# Mutating a minibinder against a cytochrome b5 heme-binding domain

The target was a eukaryotic cytochrome b5 heme-binding domain-containing protein.

Target sequence: MADKLISAAEVAKHTTAESCWVTLYGKVYDITEFLPSHPGGSKIILQLAGADATEEYDPIHPPGTLEENLKPEALLGSIDPATVEEEAPQKEETKVQSSK

Starting binder: QKKRSEREIRRYKRVIRLLKDSAKDYLENHPKDFKEYLEYLRPTLEYLWEFVEREGNEDLERIYEELKELYMELKERFMQ

Predicted complex (target, then binder):
Amino acid sequence: MADKLISAAEVAKHTTAESCWVTLYGKVYDITEFLPSHPGGSKIILQLAGADATEEYDPIHPPGTLEENLKPEALLGSIDPATVEEEAPQKEETKVQSSK
Amino acid sequence: QKKRSEREIRRYKRVIRLLKDSAKDYLENHPKDFKEYLEYLRPTLEYLWEFVEREGNEDLERIYEELKELYMELKERFMQ
């Protein structure tokens, strides 16, 4: 489970309080159960759900925060780099245009 | 360096806007975890200020000040 490759399109499906995934530092996390415990509130996370949130996460979290707060089971796998678009991807079922 | 700074300014603006939306939600809904949220937001503001002060960007300073005002309003309500 932890070594699974997950497409950006699959992550993008998980954008609600009932199923919330984010990509951080190339890894995909199911943070659904963590949402109620997030001290900054769930709304800020839900605005980033289904996407890579590293740029928004990094400036306001000390190193080690992720590992201290998430259960091992929250880690679902790694983002498949072939499916990641540098430009903001459209929310369609179209595959990422290039692997770069 | 200036081009890199502009990218960082956009990133920090995005972060601050997300925090403003969250603070407004707390202010309007008065959640039970108010104290925990304030203890999260206070050091976050201090952390963000180091970048905001260094850059001197007027737009970034404006939205930072708006977030700080929301924090102060939350703090005032909590202290009552």

All structures and binding effects here are model predictions, and experiments might show otherwise.

## Step 1

Binder tyrosine 47, which lay in the second helix against the target's Pro59 and Ile60, was mutated to methionine. Predicted binding was stronger, and this design became the reference. Met47 met target Ile60, His61 and Pro62, while binder Tyr40 gained a contact with target His38. A flexible, nonpolar chain probably followed this loop better than a rigid ring.

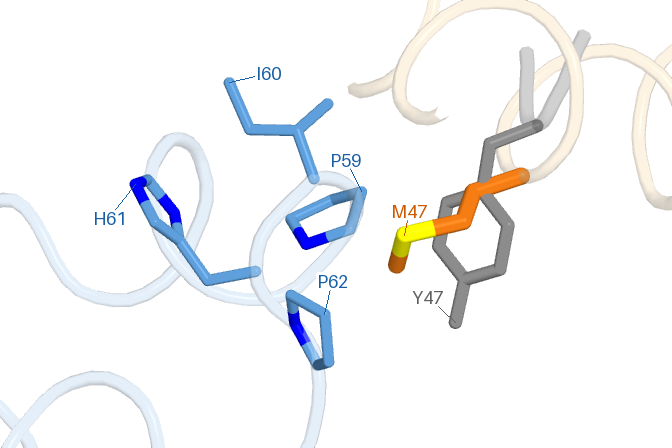
Tyrosine 47 to methionine near target Pro59, Ile60, His61 and Pro62, with the old side chain gray, the new one orange and target residues blue. The close-ups each come from a single predicted structure, whose polar contacts are dashed; the discussion ignores those that don't recur across predictions.

## Step 2

Two mutations fell in the binder's first helix: leucine 18 to valine and tyrosine 26 to phenylalanine. Leu18 had rested on target Ile44, Gln47, Leu48 and Glu56, while Tyr26 only grazed Pro39, Gly40 and Gly41. The pair scored below the reference and was dropped. No reliable binding pose emerged. Valine may have been too short for that largely hydrophobic patch, though neither mutation was tested alone.

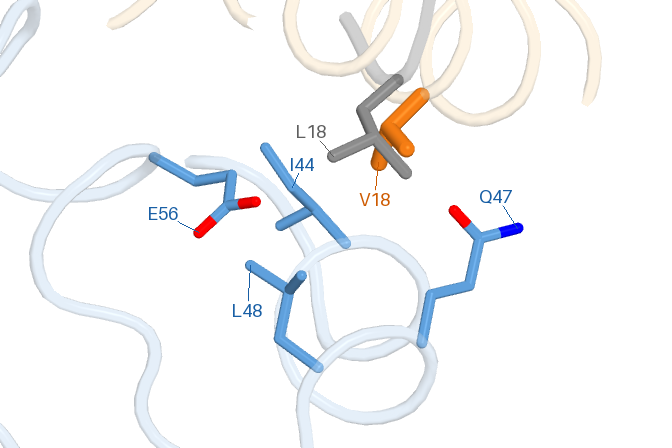
Leucine 18 to valine, with target Ile44, Gln47, Leu48 and Glu56.

## Step 3

This step changed binder arginine 7 to lysine, arginine 14 to histidine and leucine 19 to arginine. Arg7 had no lasting target contact, Arg14 formed salt bridges with target Glu55 and Glu56, and Leu19 lay against Ile44 and Ile60. The variant was far inferior by the score and was discarded. Its placement was uncertain, but losing the ion pairs and pushing a charge between two isoleucines could both have been costly.

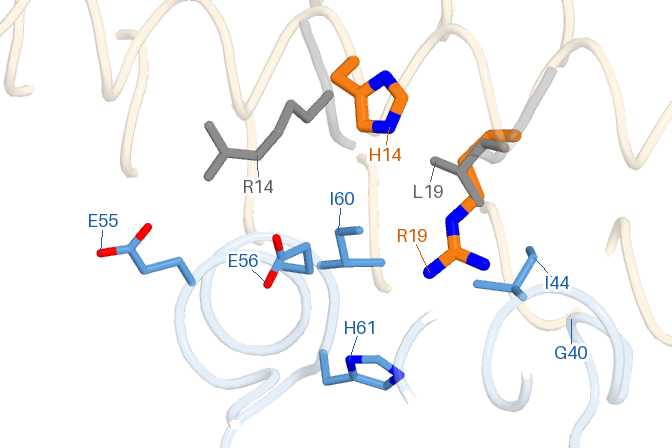
Leucine 19 to arginine and arginine 14 to histidine, with target Gly40, Ile44, Glu55, Glu56, Ile60 and His61.

## Step 4

Binder leucine 18 went to tyrosine, tyrosine 37 to arginine and tyrosine 40 to leucine. Leu18 had covered the patch around target Ile44, Tyr37 touched Gly40, and Tyr40 spanned His38, Pro39 and Gly40. Predicted binding was much weaker, so the reference stood. The model found no convincing pose. Crowding at position 18, or removing two rings from the target's glycine-rich loop, might explain this.

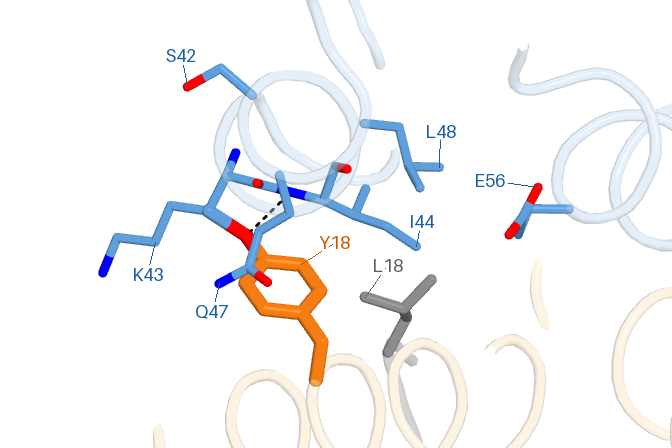
Leucine 18 to tyrosine, with target Ser42, Lys43, Ile44, Gln47, Leu48 and Glu56.

## Step 5

The binder's serine 22 was changed to glycine, tyrosine 26 to arginine and methionine 47 to glutamate. Ser22 had hydrogen-bonded to the target's Gly40 backbone, Tyr26 skimmed the same loop, and Met47 lay along Ile60 to Pro62. The modelled interface deteriorated, and the set was rejected. Gly22 made no stable contact, Arg26 merely brushed the loop, Glu47 only grazed target Pro59, and binder Tyr40 lost target His38. A carboxylate probably suited methionine's mostly nonpolar site poorly, and glycine may have loosened the helix.

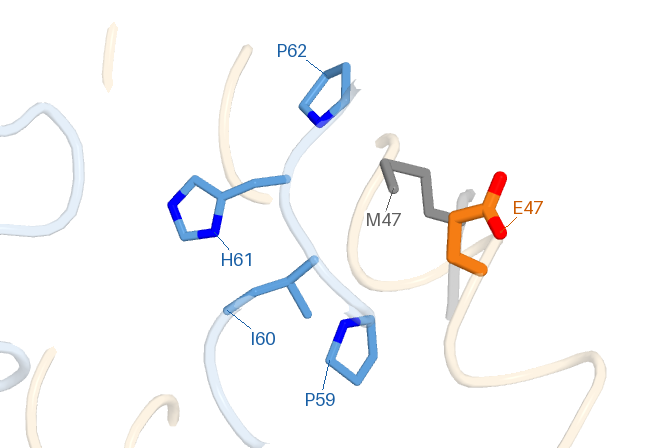
Methionine 47 to glutamate, with target Pro59, Ile60, His61 and Pro62.

## Step 6

Binder aspartate 25 became glutamate, threonine 44 became alanine and asparagine 57 became aspartate. Asp25 had hardly reached target Lys43, Thr44 touched Ile60, and Asn57 sat in a loop with no regular target partner. The result scored above the reference and replaced it. Glu25 settled against Lys43, Ala44 kept Ile60, and Asp57 remained uninvolved. Glutamate's extra reach and alanine's preference for helices were both plausible contributors.

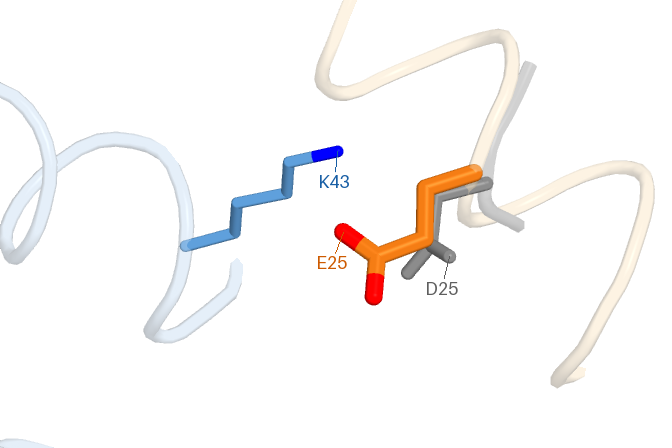
Aspartate 25 to glutamate, with target Lys43.

## Step 7

Next came binder valine 15 to isoleucine and tyrosine 40 to phenylalanine. Val15 had touched target Glu56 and Ile60, and Tyr40 covered His38 to Gly40. Together they were predicted to impair binding severely and were not kept. Ile15 added target Pro59, Phe40 traded His38 for His61, and binder Arg11 lost a salt bridge with target Asp58. Extra bulk at position 15 may have shifted the helix.

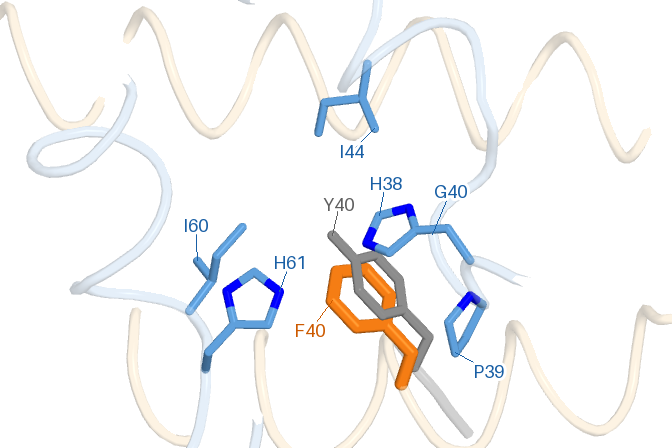
Tyrosine 40 to phenylalanine, with target His38, Pro39, Gly40, Ile44, Ile60 and His61.

## Step 8

The mutations were binder glutamine 1 to serine and tyrosine 26 to tryptophan. Neither old residue held a persistent target contact in the reference. The design was superior by the score and was carried forward. Ser1 made no contact, Trp26 lightly touched target Pro39, Gly40 and Gly41, and binder Arg11 lost its salt bridge with Asp58. The larger ring may have helped, but such faint contacts hardly explained the gain.

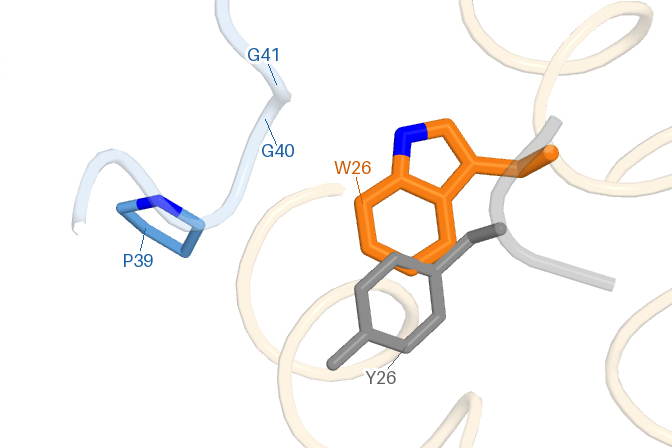
Tyrosine 26 to tryptophan, with target Pro39, Gly40 and Gly41.

## Step 9

Binder tyrosine 40, lying over target His38, Pro39 and Gly40, was mutated to phenylalanine on its own. Predicted binding weakened, and tyrosine stayed. Phe40 held Pro39 and Gly40 but lost His38, suggesting that the hydroxyl had supplied useful reach or polarity.

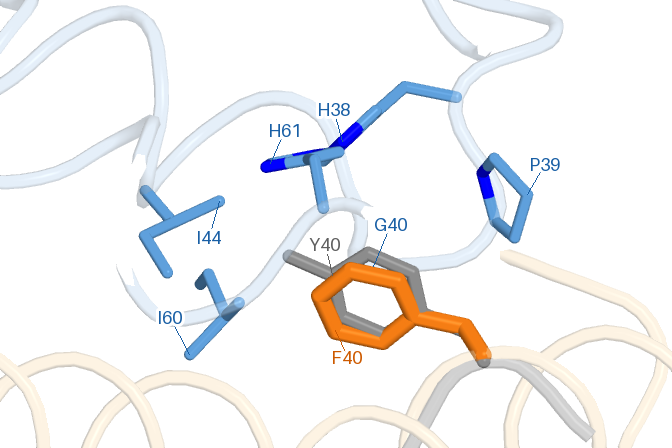
Tyrosine 40 to phenylalanine, with target His38, Pro39, Gly40, Ile44, Ile60 and His61.

## Step 10

Binder arginine 11 was changed to lysine. The arginine had hydrogen-bonded to the target's Glu55 backbone and leaned on Glu55 and Pro59. The variant scored about level with the reference and was not adopted. Lys11 touched only Glu55, binder Leu18 lost target Gln47, and binder Ser22 lost its hydrogen bond to Gly40. A long, positive side chain seemed sufficient beside this acidic stretch.

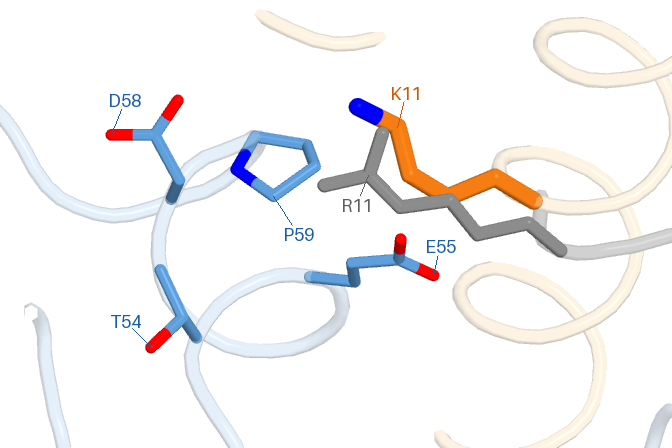
Arginine 11 to lysine, with target Thr54, Glu55, Asp58 and Pro59.

## Step 11

In the binder's second helix, tyrosine 37 went to tryptophan and leucine 48 to proline. They had touched target Gly40 and Ile60, respectively. The modelled interface deteriorated sharply, and both were discarded. Trp37 kept Gly40, but Pro48 left the target, binder Met47 lost Ile60 and His61, and binder Tyr12 lost Pro59. New contacts from binder Arg11 and Glu25 did not compensate. Proline, which cannot donate a backbone hydrogen bond, probably distorted the helix.

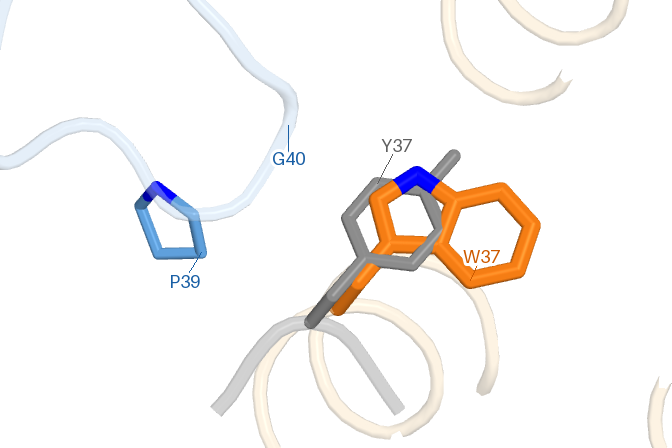
Tyrosine 37 to tryptophan, with target Pro39 and Gly40.

## Step 12

This step took binder arginine 11 to valine, leucine 19 to alanine and leucine 48 to valine. Arg11 had engaged target Glu55 and Pro59, both leucines touched Ile60, and Leu19 also met Ile44. The design scored far below the reference, which was retained. No dependable pose was found. Shortening all three side chains probably left Ile60 poorly covered and removed a favorable charge.

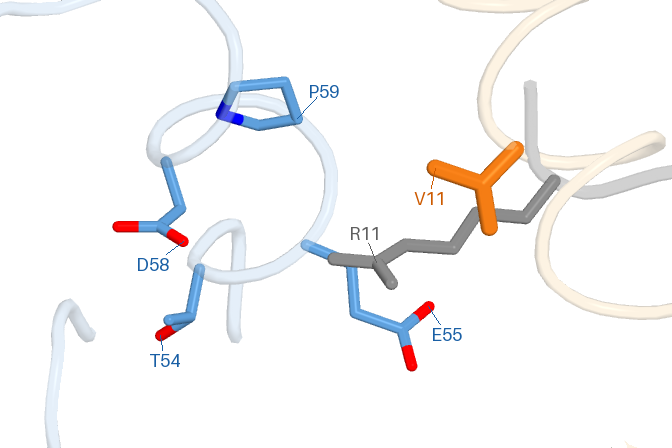
Arginine 11 to valine, with target Thr54, Glu55, Asp58 and Pro59.

## Step 13

Binder tyrosine 40, still on target His38, Pro39 and Gly40, was mutated to tryptophan. Predicted binding was essentially unchanged, and the reference stayed. Trp40 kept all three contacts. Compared with phenylalanine, this suggested that reaching His38 mattered more than the hydroxyl itself.

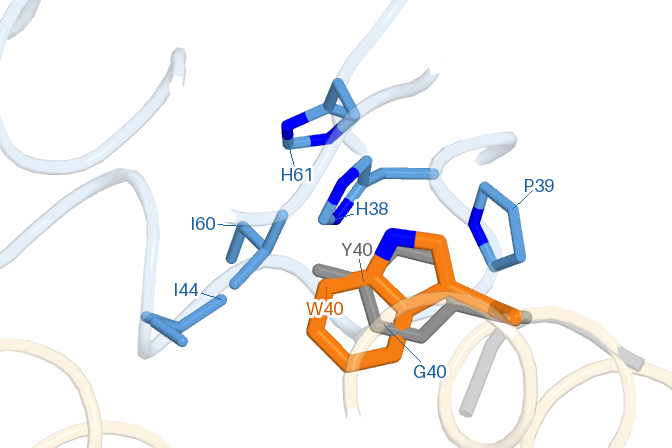
Tyrosine 40 to tryptophan, with target His38, Pro39, Gly40, Ile44, Ile60 and His61.

## Step 14

Binder valine 15 to isoleucine was paired with tyrosine 37 to methionine. Val15 had sat against target Glu56 and Ile60, and Tyr37 against Gly40. The pair proved markedly inferior by the score and was set aside. Ile15 again added Pro59, Met37 kept Gly40, and binder Leu18 lost target Glu56. A second large loss with Ile15 hinted at limited room there, although that mutation was never isolated.

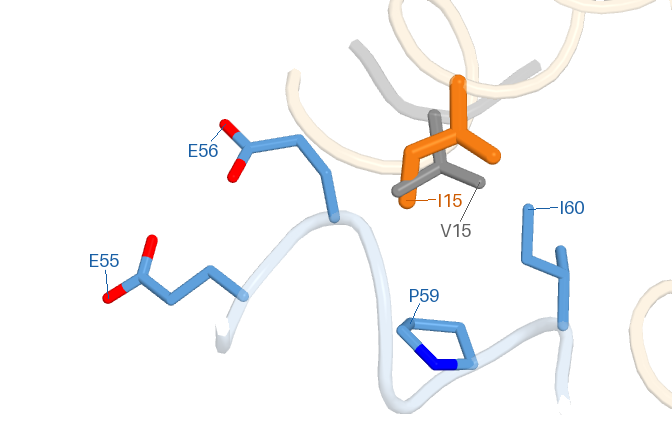
Valine 15 to isoleucine, with target Glu55, Glu56, Pro59 and Ile60.

## Step 15

Binder tyrosine 12, which touched target Pro59, was changed to phenylalanine, and leucine 19, which touched Ile44 and Ile60, to lysine. These were predicted to impair binding greatly and were not retained. The binder could not be placed reliably. As in step 3, a charge facing the two isoleucines was a likely cause.

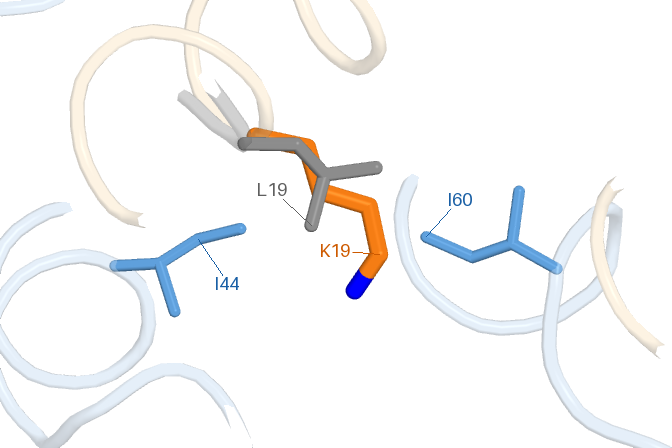
Leucine 19 to lysine, with target Ile44 and Ile60.

## Step 16

Binder leucine 18 went to methionine and tyrosine 40 to tryptophan. Leu18 had met target Ile44, Gln47, Leu48 and Glu56, and Tyr40 had covered His38 to Gly40. The modelled interface improved, making this the reference. Met18 concentrated on Ile44 and Leu48, and Trp40 kept tyrosine's partners. Binder Arg11 regained its salt bridge with target Asp58, and binder Trp26 settled on Gly40, though binder Ser22 lost its hydrogen bond. Since Trp40 alone had been neutral, the gain probably came from methionine's adaptable fit, alone or in combination with the tryptophan.

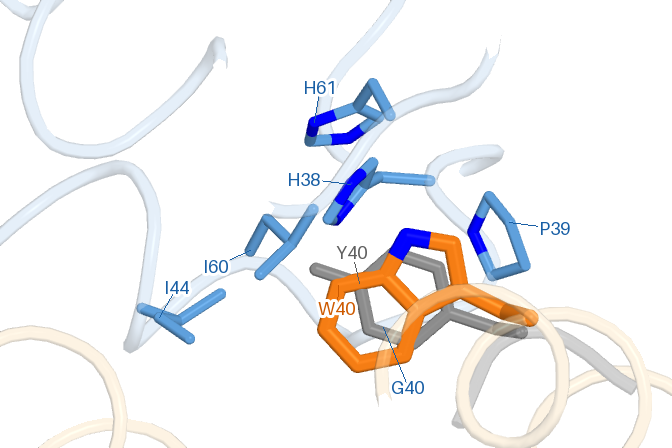
Tyrosine 40 to tryptophan, with target His38, Pro39, Gly40, Ile44, Ile60 and His61.

## Step 17

Binder serine 22 was mutated to histidine and glutamate 25 to aspartate. Ser22 had only brushed target Gly40 and Ile44, whereas Glu25 formed a salt bridge with Lys43. The variant scored below the reference and was dropped. His22 pressed on target Lys43 and Ile44 and hydrogen-bonded to Gln47, but Asp25 scarcely reached Lys43. Binder Met18 lost target Leu48, and binder Trp26 lost Gly40. The lost ion pair, or crowding by histidine, may have outweighed the new contacts.

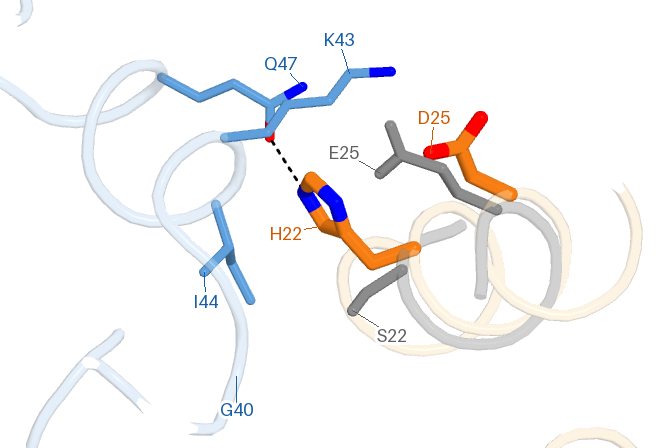
Serine 22 to histidine and glutamate 25 to aspartate, with target Gly40, Lys43, Ile44 and Gln47.

## What the predictions favor

The best design came from step 16 and carried the mutations of steps 1, 6, 8 and 16. It scored far above the starting binder, with a confidently modelled interface.

Final binder: SKKRSEREIRRYKRVIRMLKDSAKEWLENHPKDFKEYLEWLRPALEMLWEFVEREGDEDLERIYEELKELYMELKERFMQ

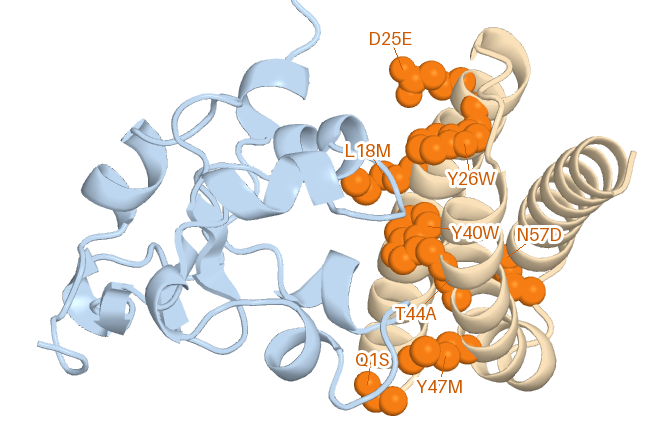
The whole final complex, with the target pale blue, the binder pale orange and side chains that differ from the start as orange spheres.

The predictions favored nonpolar cover for the target's Ile60, supplied by binder Leu19, Ala44, Met47 and Leu48, and for its Ile44 and Leu48, supplied by binder Met18. Flexible methionine suited positions 18 and 47. Aromatic rings at binder positions 26, 37 and 40 lay over the target's His38 to Gly41 loop, with tyrosine or tryptophan preferred to phenylalanine at 40. Binder Tyr12 rested on target Pro59, and the compact Val15 on Glu56.

Around this core, the model favored complementary charges: binder Arg14 and a long basic residue at 11 facing target Glu55, Glu56 and Asp58, and binder Glu25 reaching target Lys43.

Judging mostly from combined mutations, the features to avoid in the binder were charge at 19 or 47, shortened side chains at 18, 19 or 48, isoleucine at 15, tyrosine at 18 and proline within the second helix.